Client: The target is a recombinase domain-containing protein from Streptosporangiales: MNTTPTAPARRRGRPPCCPPEVVRRIIALRSQGSSLAAISRILNEEGVRTPAGGRVWQKSYVDRLLHTRYARELLDAPGTTA

The starting design is a 72-residue minibinder: HHPSLRDIILFMLVLEAIEKYYRLGMTPEELKREIMRVTGLSEEKAANIVIPVIANGEITFEDFESILRADQ

Structure prediction before any mutation:
Amino acid sequence: MNTTPTAPARRRGRPPCCPPEVVRRIIALRSQGSSLAAISRILNEEGVRTPAGGRVWQKSYVDRLLHTRYARELLDAPGTTA
Amino acid sequence: HHPSLRDIILFMLVLEAIEKYYRLGMTPEELKREIMRVTGLSEEKAANIVIPVIANGEITFEDFESILRADQ
Repeated sequence: MNTTPTAPARRRGRPPCCPPEVVRRIIALRSQGSSLAAISRILNEEGVRTPAGGRVWQKSYVDRLLHTRYARELLDAPGTTA
Repeated sequence: HHPSLRDIILFMLVLEAIEKYYRLGMTPEELKREIMRVTGLSEEKAANIVIPVIANGEITFEDFESILRADQ
């Protein structure tokens, strides 16, 4: 395969783009009604690293991250209702 | 909207950058910069391309097209 020669069985969700706690925080803030822009500003103020390794969150990154399978799996996990 | 030849070429360049990323053990930030270099896309669009790569292990052409069109 010319895609990742994945170690077997770990393709899905294999490299998380952020620590799970950051993704859970984004989900919680979104559930509380924060705008994507407000979430990005909060993360920037806290100095949280973006998924691509930078230090400046844009609202589009927050939106894109929330639509990944990784985020959806965290949203469906029992401890994450907000 | 129909995918243009330009969009297809850009997607191929992105796929090449992703292969390099895995082969050379690049960081996500290095992948973002490589995408910007080979495609000329903005940092924001390149970062949005990186997100599904590192979260899902892949980017679809549909995701790529949506990122290209999300300039409003």

Where do they meet?

Consultant: Mainly along the binder's third helix, which lies against target S60, Y61, R64 and L65, all helical, and reaches T68, R69 and the loop residues P51 and A52. The binder's second helix also touches target A52, and its fourth meets target R64. All structures and binding effects here are computed from models rather than measured. Each step is compared with the reference, the best design so far.

Client: What about E58→Q? This binder loop glutamate only grazes target R69.

Consultant: Predicted binding is weaker, so the starting design remains the reference. The variant cannot be placed reliably, but removing a negative charge near an arginine may cost some attraction, even with little direct contact.

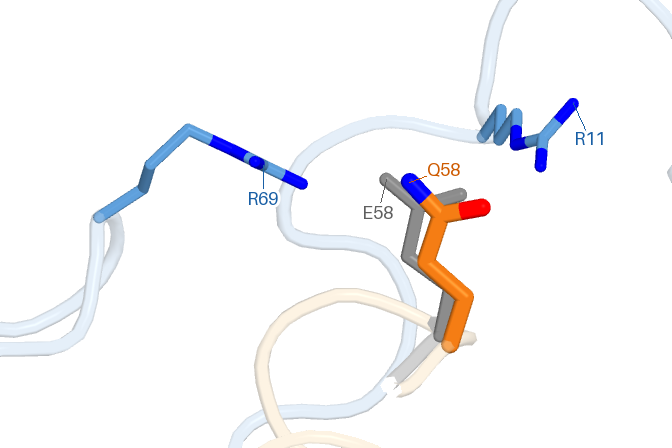
E58→Q overlaid on the earlier pose near target R11 and R69, with the old side chain gray, the new one orange and target residues blue. These views use one predicted model apiece and draw its polar contacts as dashes; the discussion ignores those that don't recur across predictions.

Client: And N56→Y? In helix 3, this asparagine rests against target T68 and R69 and hydrogen-bonds with R69, including its backbone.

Consultant: It is predicted to impair binding. No dependable pose emerges; perhaps the large ring cannot reproduce asparagine's close polar fit to the target backbone.

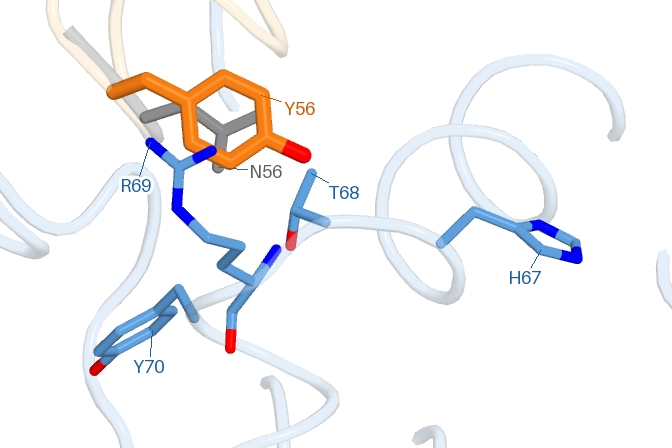
N56→Y overlaid on the earlier pose beside target H67, T68, R69 and Y70.

Client: Binder I54, in the same helix, touches target C17 and P51. What does I54→A do?

Consultant: The modelled interface improves, and this becomes the reference. Alanine keeps the contact with target C17 and gives up P51. The contacts alone do not explain the gain, though less bulk may let the helix settle more comfortably.

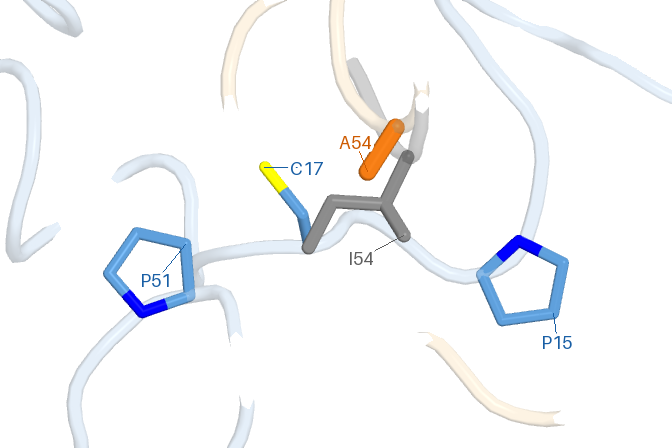
I54→A with target P15, C17 and P51.

Client: How about N48→D? This helix 3 asparagine hydrogen-bonds to target S60 and lies against S60 and Y61.

Consultant: It is inferior by the score. Aspartate retains the bond to target S60 and the Y61 contact, and forms a salt bridge with R64, while binder D63 loses its own bridge to that arginine. The new charge seems to compete for a partner already in use.

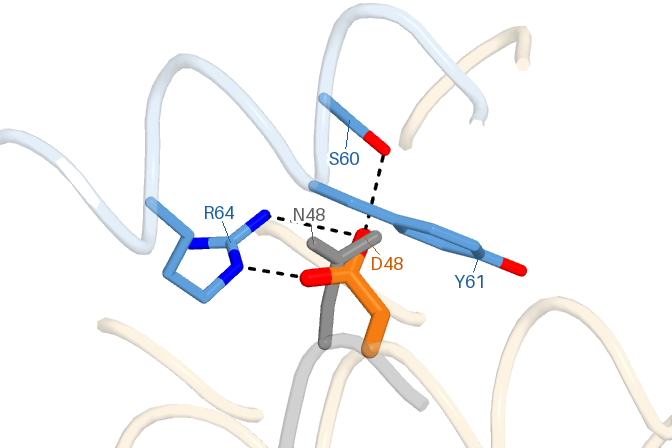
N48→D with target S60, Y61 and R64.

Client: What if N48→H puts histidine against target S60 and Y61 instead?

Consultant: The modelled interface deteriorates. Histidine keeps both contacts and adds a hydrogen bond to target R64, but binder D63 again loses its salt bridge. Disturbing that pairing apparently does not require a negative charge.

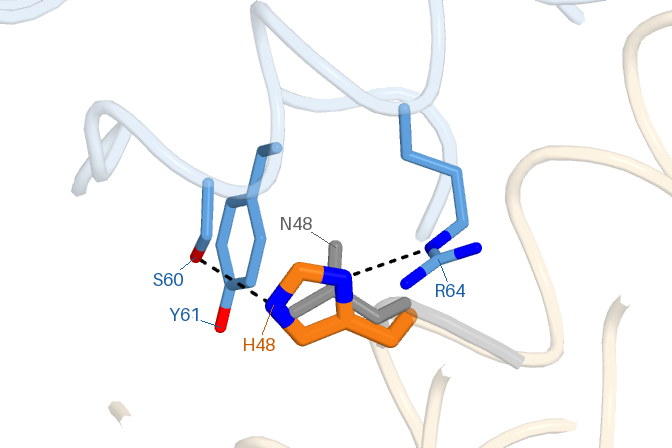
N48→H with target S60, Y61 and R64.

Client: Binder I51 sits mid-helix among target P51, Y61, R64 and L65. How does I51→V fare?

Consultant: Predicted binding is much weaker, and the binding arrangement becomes uncertain. Valine is only one carbon smaller, which suggests that isoleucine's full reach is needed to fill this largely hydrophobic space.

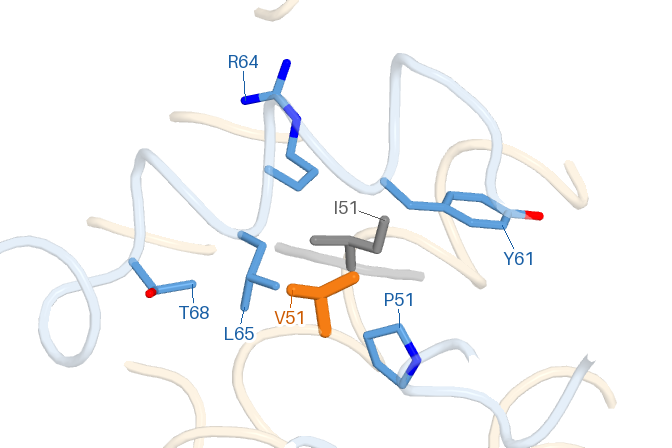
I51→V among target P51, Y61, R64, L65 and T68.

Client: Its neighbor V50 leans on target A52. What happens with V50→M?

Consultant: That is predicted to be strongly deleterious, with no trustworthy pose to inspect. The longer, more flexible methionine may not fit where compact valine meets the target loop.

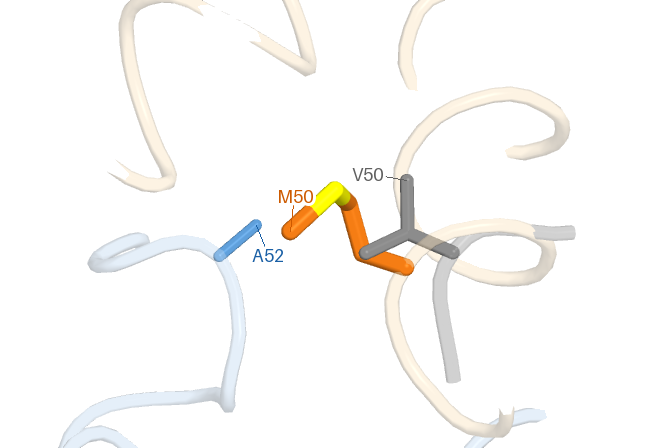
V50→M beside target A52.

Client: And A55→E, at the helix 3 alanine that touches target T68?

Consultant: It is far inferior by the score. Its contacts cannot be assigned with confidence, but target L65 and Y70 are nearby, and burying a charge beside them could cost hydration without enough compensation.

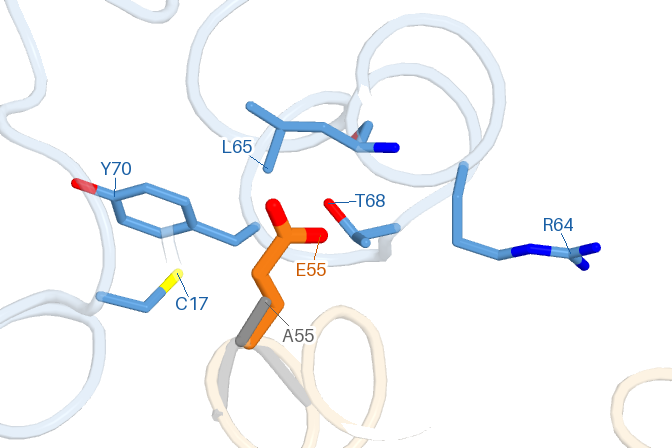
A55→E overlaid on the earlier pose near target C17, R64, L65, T68 and Y70.

Client: Back at binder N48, which bonds to target S60 and touches Y61, what does N48→F give?

Consultant: The modelled interface deteriorates sharply, leaving no reliable placement. Phenylalanine's side chain cannot make the hydrogen bond to target S60, and its bulk may crowd the site.

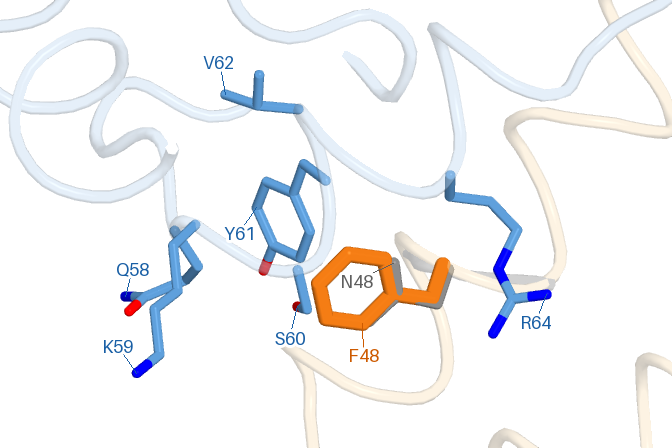
N48→F overlaid on the earlier pose near target Q58, S60, Y61 and R64.

Client: N48→Q keeps the amide facing target S60 and Y61 but adds a carbon. How does that compare?

Consultant: Predicted binding is weaker, so asparagine stays. Glutamine still touches target Y61 but bonds to R64 instead of S60. Binder E44 loses contact with target Y61, and binder P52 and D63 lose their packing and salt bridge with target R64. The amide's reach seems to matter as well as its chemistry.

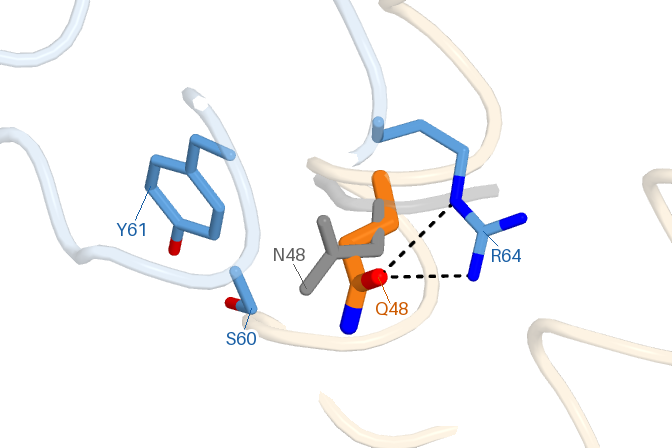
N48→Q with target S60, Y61 and R64.

Client: What about E44→I + E58→H? Binder E44, in helix 3, contacts target Q58 and Y61 and hydrogen-bonds to S60, while binder E58 brushes target R69.

Consultant: Together they are predicted to impair binding severely, and the pose is unresolved. Losing a hydrogen bond and two negative charges against an arginine-rich target is a plausible cause, though the two mutations' shares cannot be separated.

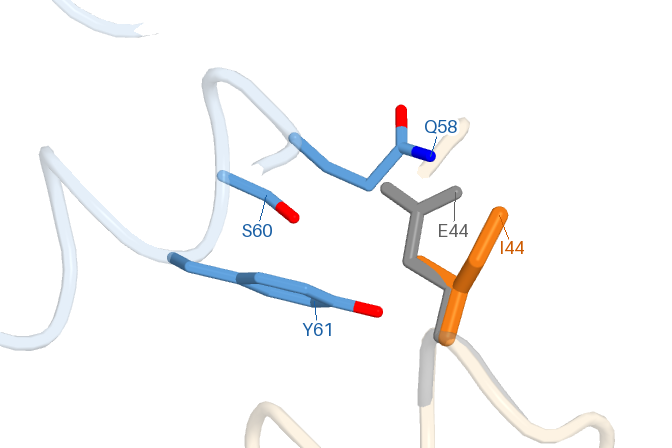
E44→I overlaid on the earlier pose near target Q58, S60 and Y61.

Client: And Y22→R + A55→Y? Binder Y22, in helix 1, scarcely reaches target R14, and binder A55 rests on target T68.

Consultant: The pair is superior by the score and joins I54→A in the reference. Binder Y55 nestles among target P16, C18, V23, P51, L65, T68 and Y70, and hydrogen-bonds to the C18 backbone. Binder R22 makes a backbone-to-backbone bond with target R12. Nearby, binder Y21 touches target G13, and binder Y21 and M26 bond to the backbone of target R14, although binder A54 loses target C17.

Tyrosine plausibly fills a hydrophobic pocket while its hydroxyl finds a polar partner. Neither mutation appears alone, however, so the credit belongs to the pair.

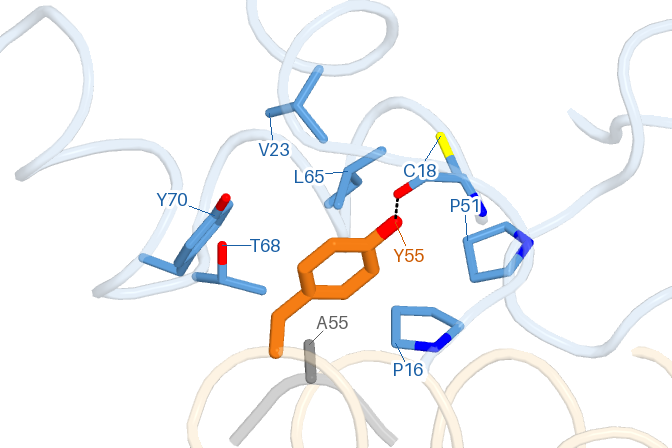
A55→Y among target P16, C18, V23, P51, L65, T68 and Y70.

Client: Binder A47, in helix 3, touches target Y61. What comes of A47→V?

Consultant: Predicted binding is stronger, and the mutation is carried forward. Valine contacts both target A52 and Y61, while binder V50 relinquishes A52. The modest extra bulk probably fills a gap between the target's loop and helix.

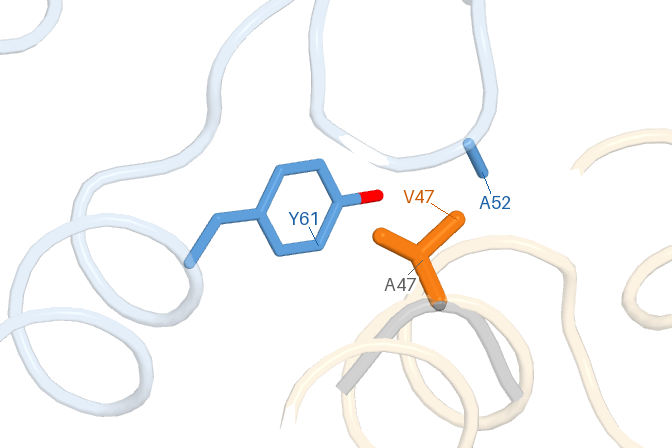
A47→V with target A52 and Y61.

Client: What about N56→H + D63→G? Binder N56 contacts target T68 and R69 and bonds to the R69 backbone; binder D63, in helix 4, has the salt bridge to target R64.

Consultant: This step is predicted to be highly deleterious and is dropped. Histidine preserves asparagine's contacts, but glycine makes no lasting one. Binder Y55 gains contacts with target C18 and the Y70 backbone, yet binder Y21 and M26 lose their hold on the target's G13 and R14 stretch. The missing bridge and glycine's tendency to loosen helices could explain it, but histidine may contribute too.

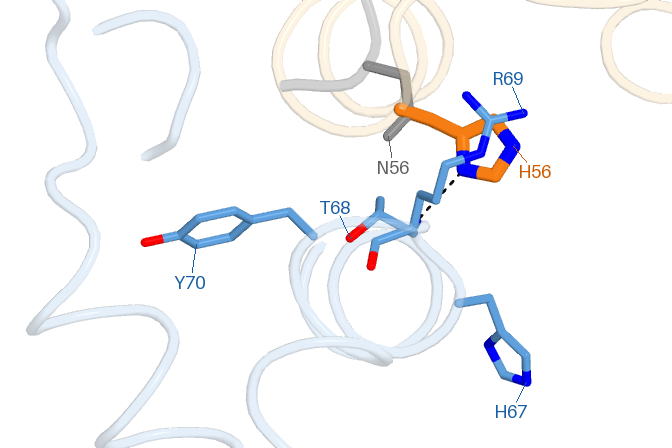
N56→H with target H67, T68, R69 and Y70.

Client: And N56→D alone, at that same contact with target T68 and R69?

Consultant: It is predicted to be beneficial and enters the reference. Aspartate keeps the packing and hydrogen-bonds to the backbones of both target R69 and Y70. Similar to asparagine in size, it has two oxygens to accept bonds from backbone NH groups, and its charge probably suits the neighboring arginine.

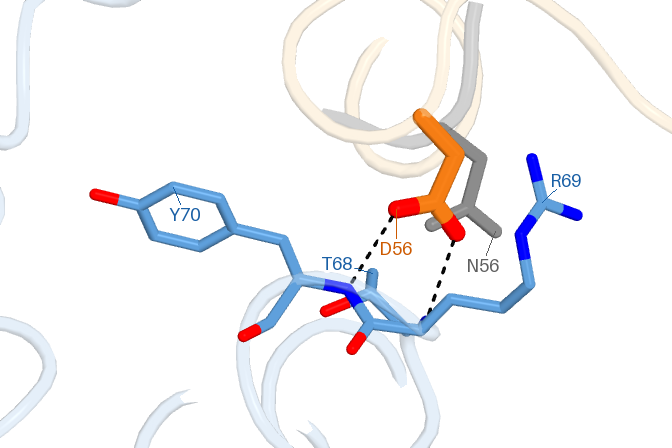
N56→D with target T68, R69 and Y70.

Client: Binder R23, in helix 1, makes only glancing contact with target R11. What does R23→V do?

Consultant: It is predicted to be about neutral, so the reference stands. Valine merely skims target R10 and R11, suggesting that neither side chain contributes much here.

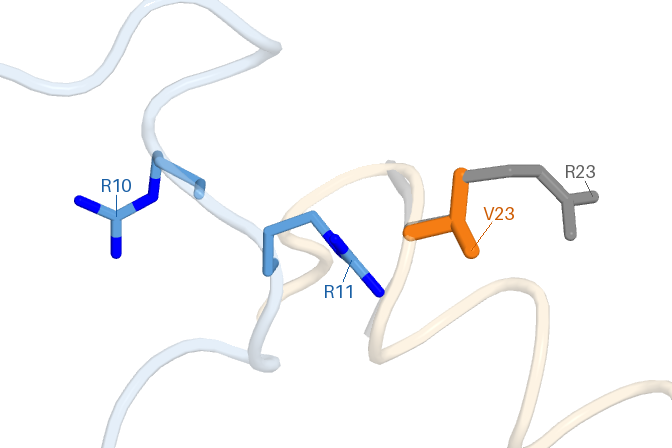
R23→V near target R10 and R11.

Client: How about V47→F, where the binder's valine spans target A52 and Y61?

Consultant: The modelled interface deteriorates greatly, and valine stays. Phenylalanine touches target T50 and P51 as well as A52 and Y61, but other contacts shift. Binder P28 moves from target P15 to A52, binder N48 picks up target R64, and binder K32 and E44 lose target A52 and Q58, respectively. The ring may wedge the surfaces out of register despite touching more residues itself.

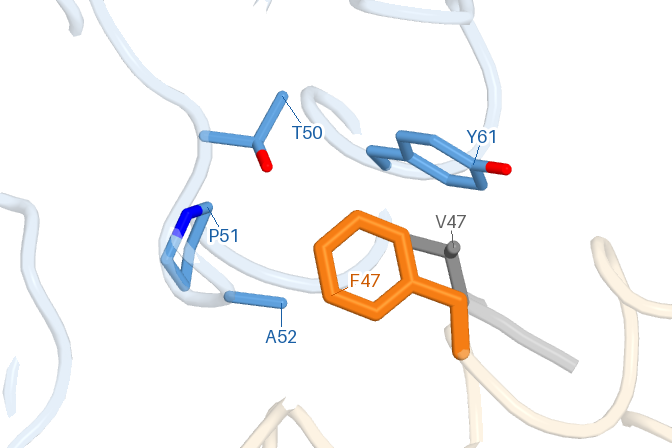
V47→F with target T50, P51, A52 and Y61.

Client: Which design is best overall?

Consultant: The one carrying Y22→R + A47→V + I54→A + A55→Y + N56→D. Its interface is confidently modelled, and its predicted binding is far stronger than the starting design's.

Its sequence is: HHPSLRDIILFMLVLEAIEKYRRLGMTPEELKREIMRVTGLSEEKAVNIVIPVAYDGEITFEDFESILRADQ

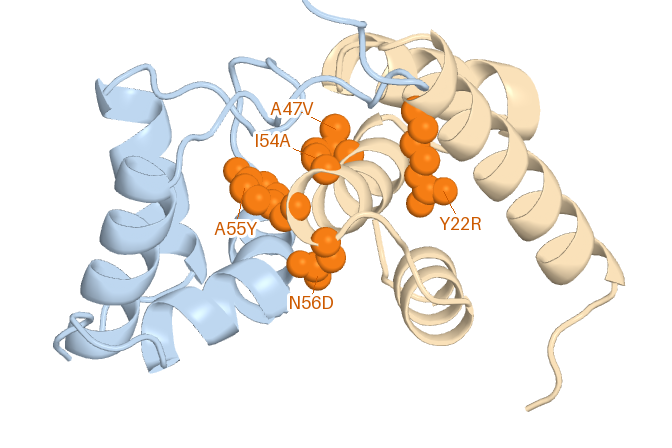
The final complex, with the target pale blue, the binder pale orange and side chains that differ from the start as orange spheres.

Client: So what does this target want from a binder?

Consultant: The predictions favor a third helix with closely fitted hydrophobic side chains: valine at 47, isoleucine at 51, alanine at 54, and valine over methionine at 50. They also favor tyrosine at 55, in the pocket around target P16, V23, P51, L65 and Y70, together with arginine at 22, in a stretch that bonds to the backbone of target R12 and R14.

Around that core, they favor polar and acidic binder residues: E44 and N48 for target S60, D56 for the backbone of target R69 and Y70, and E58, which forms a salt bridge with target R69 in the final model. Binder D63 seems worth keeping, although its bridge to target R64 is not among the final contacts.

On the binder, they argue against shortening I51, putting phenylalanine at 47, glutamate at 55 or tyrosine at 56, and replacing N48 with either a bulky hydrophobic ring or a polar side chain that competes for target R64.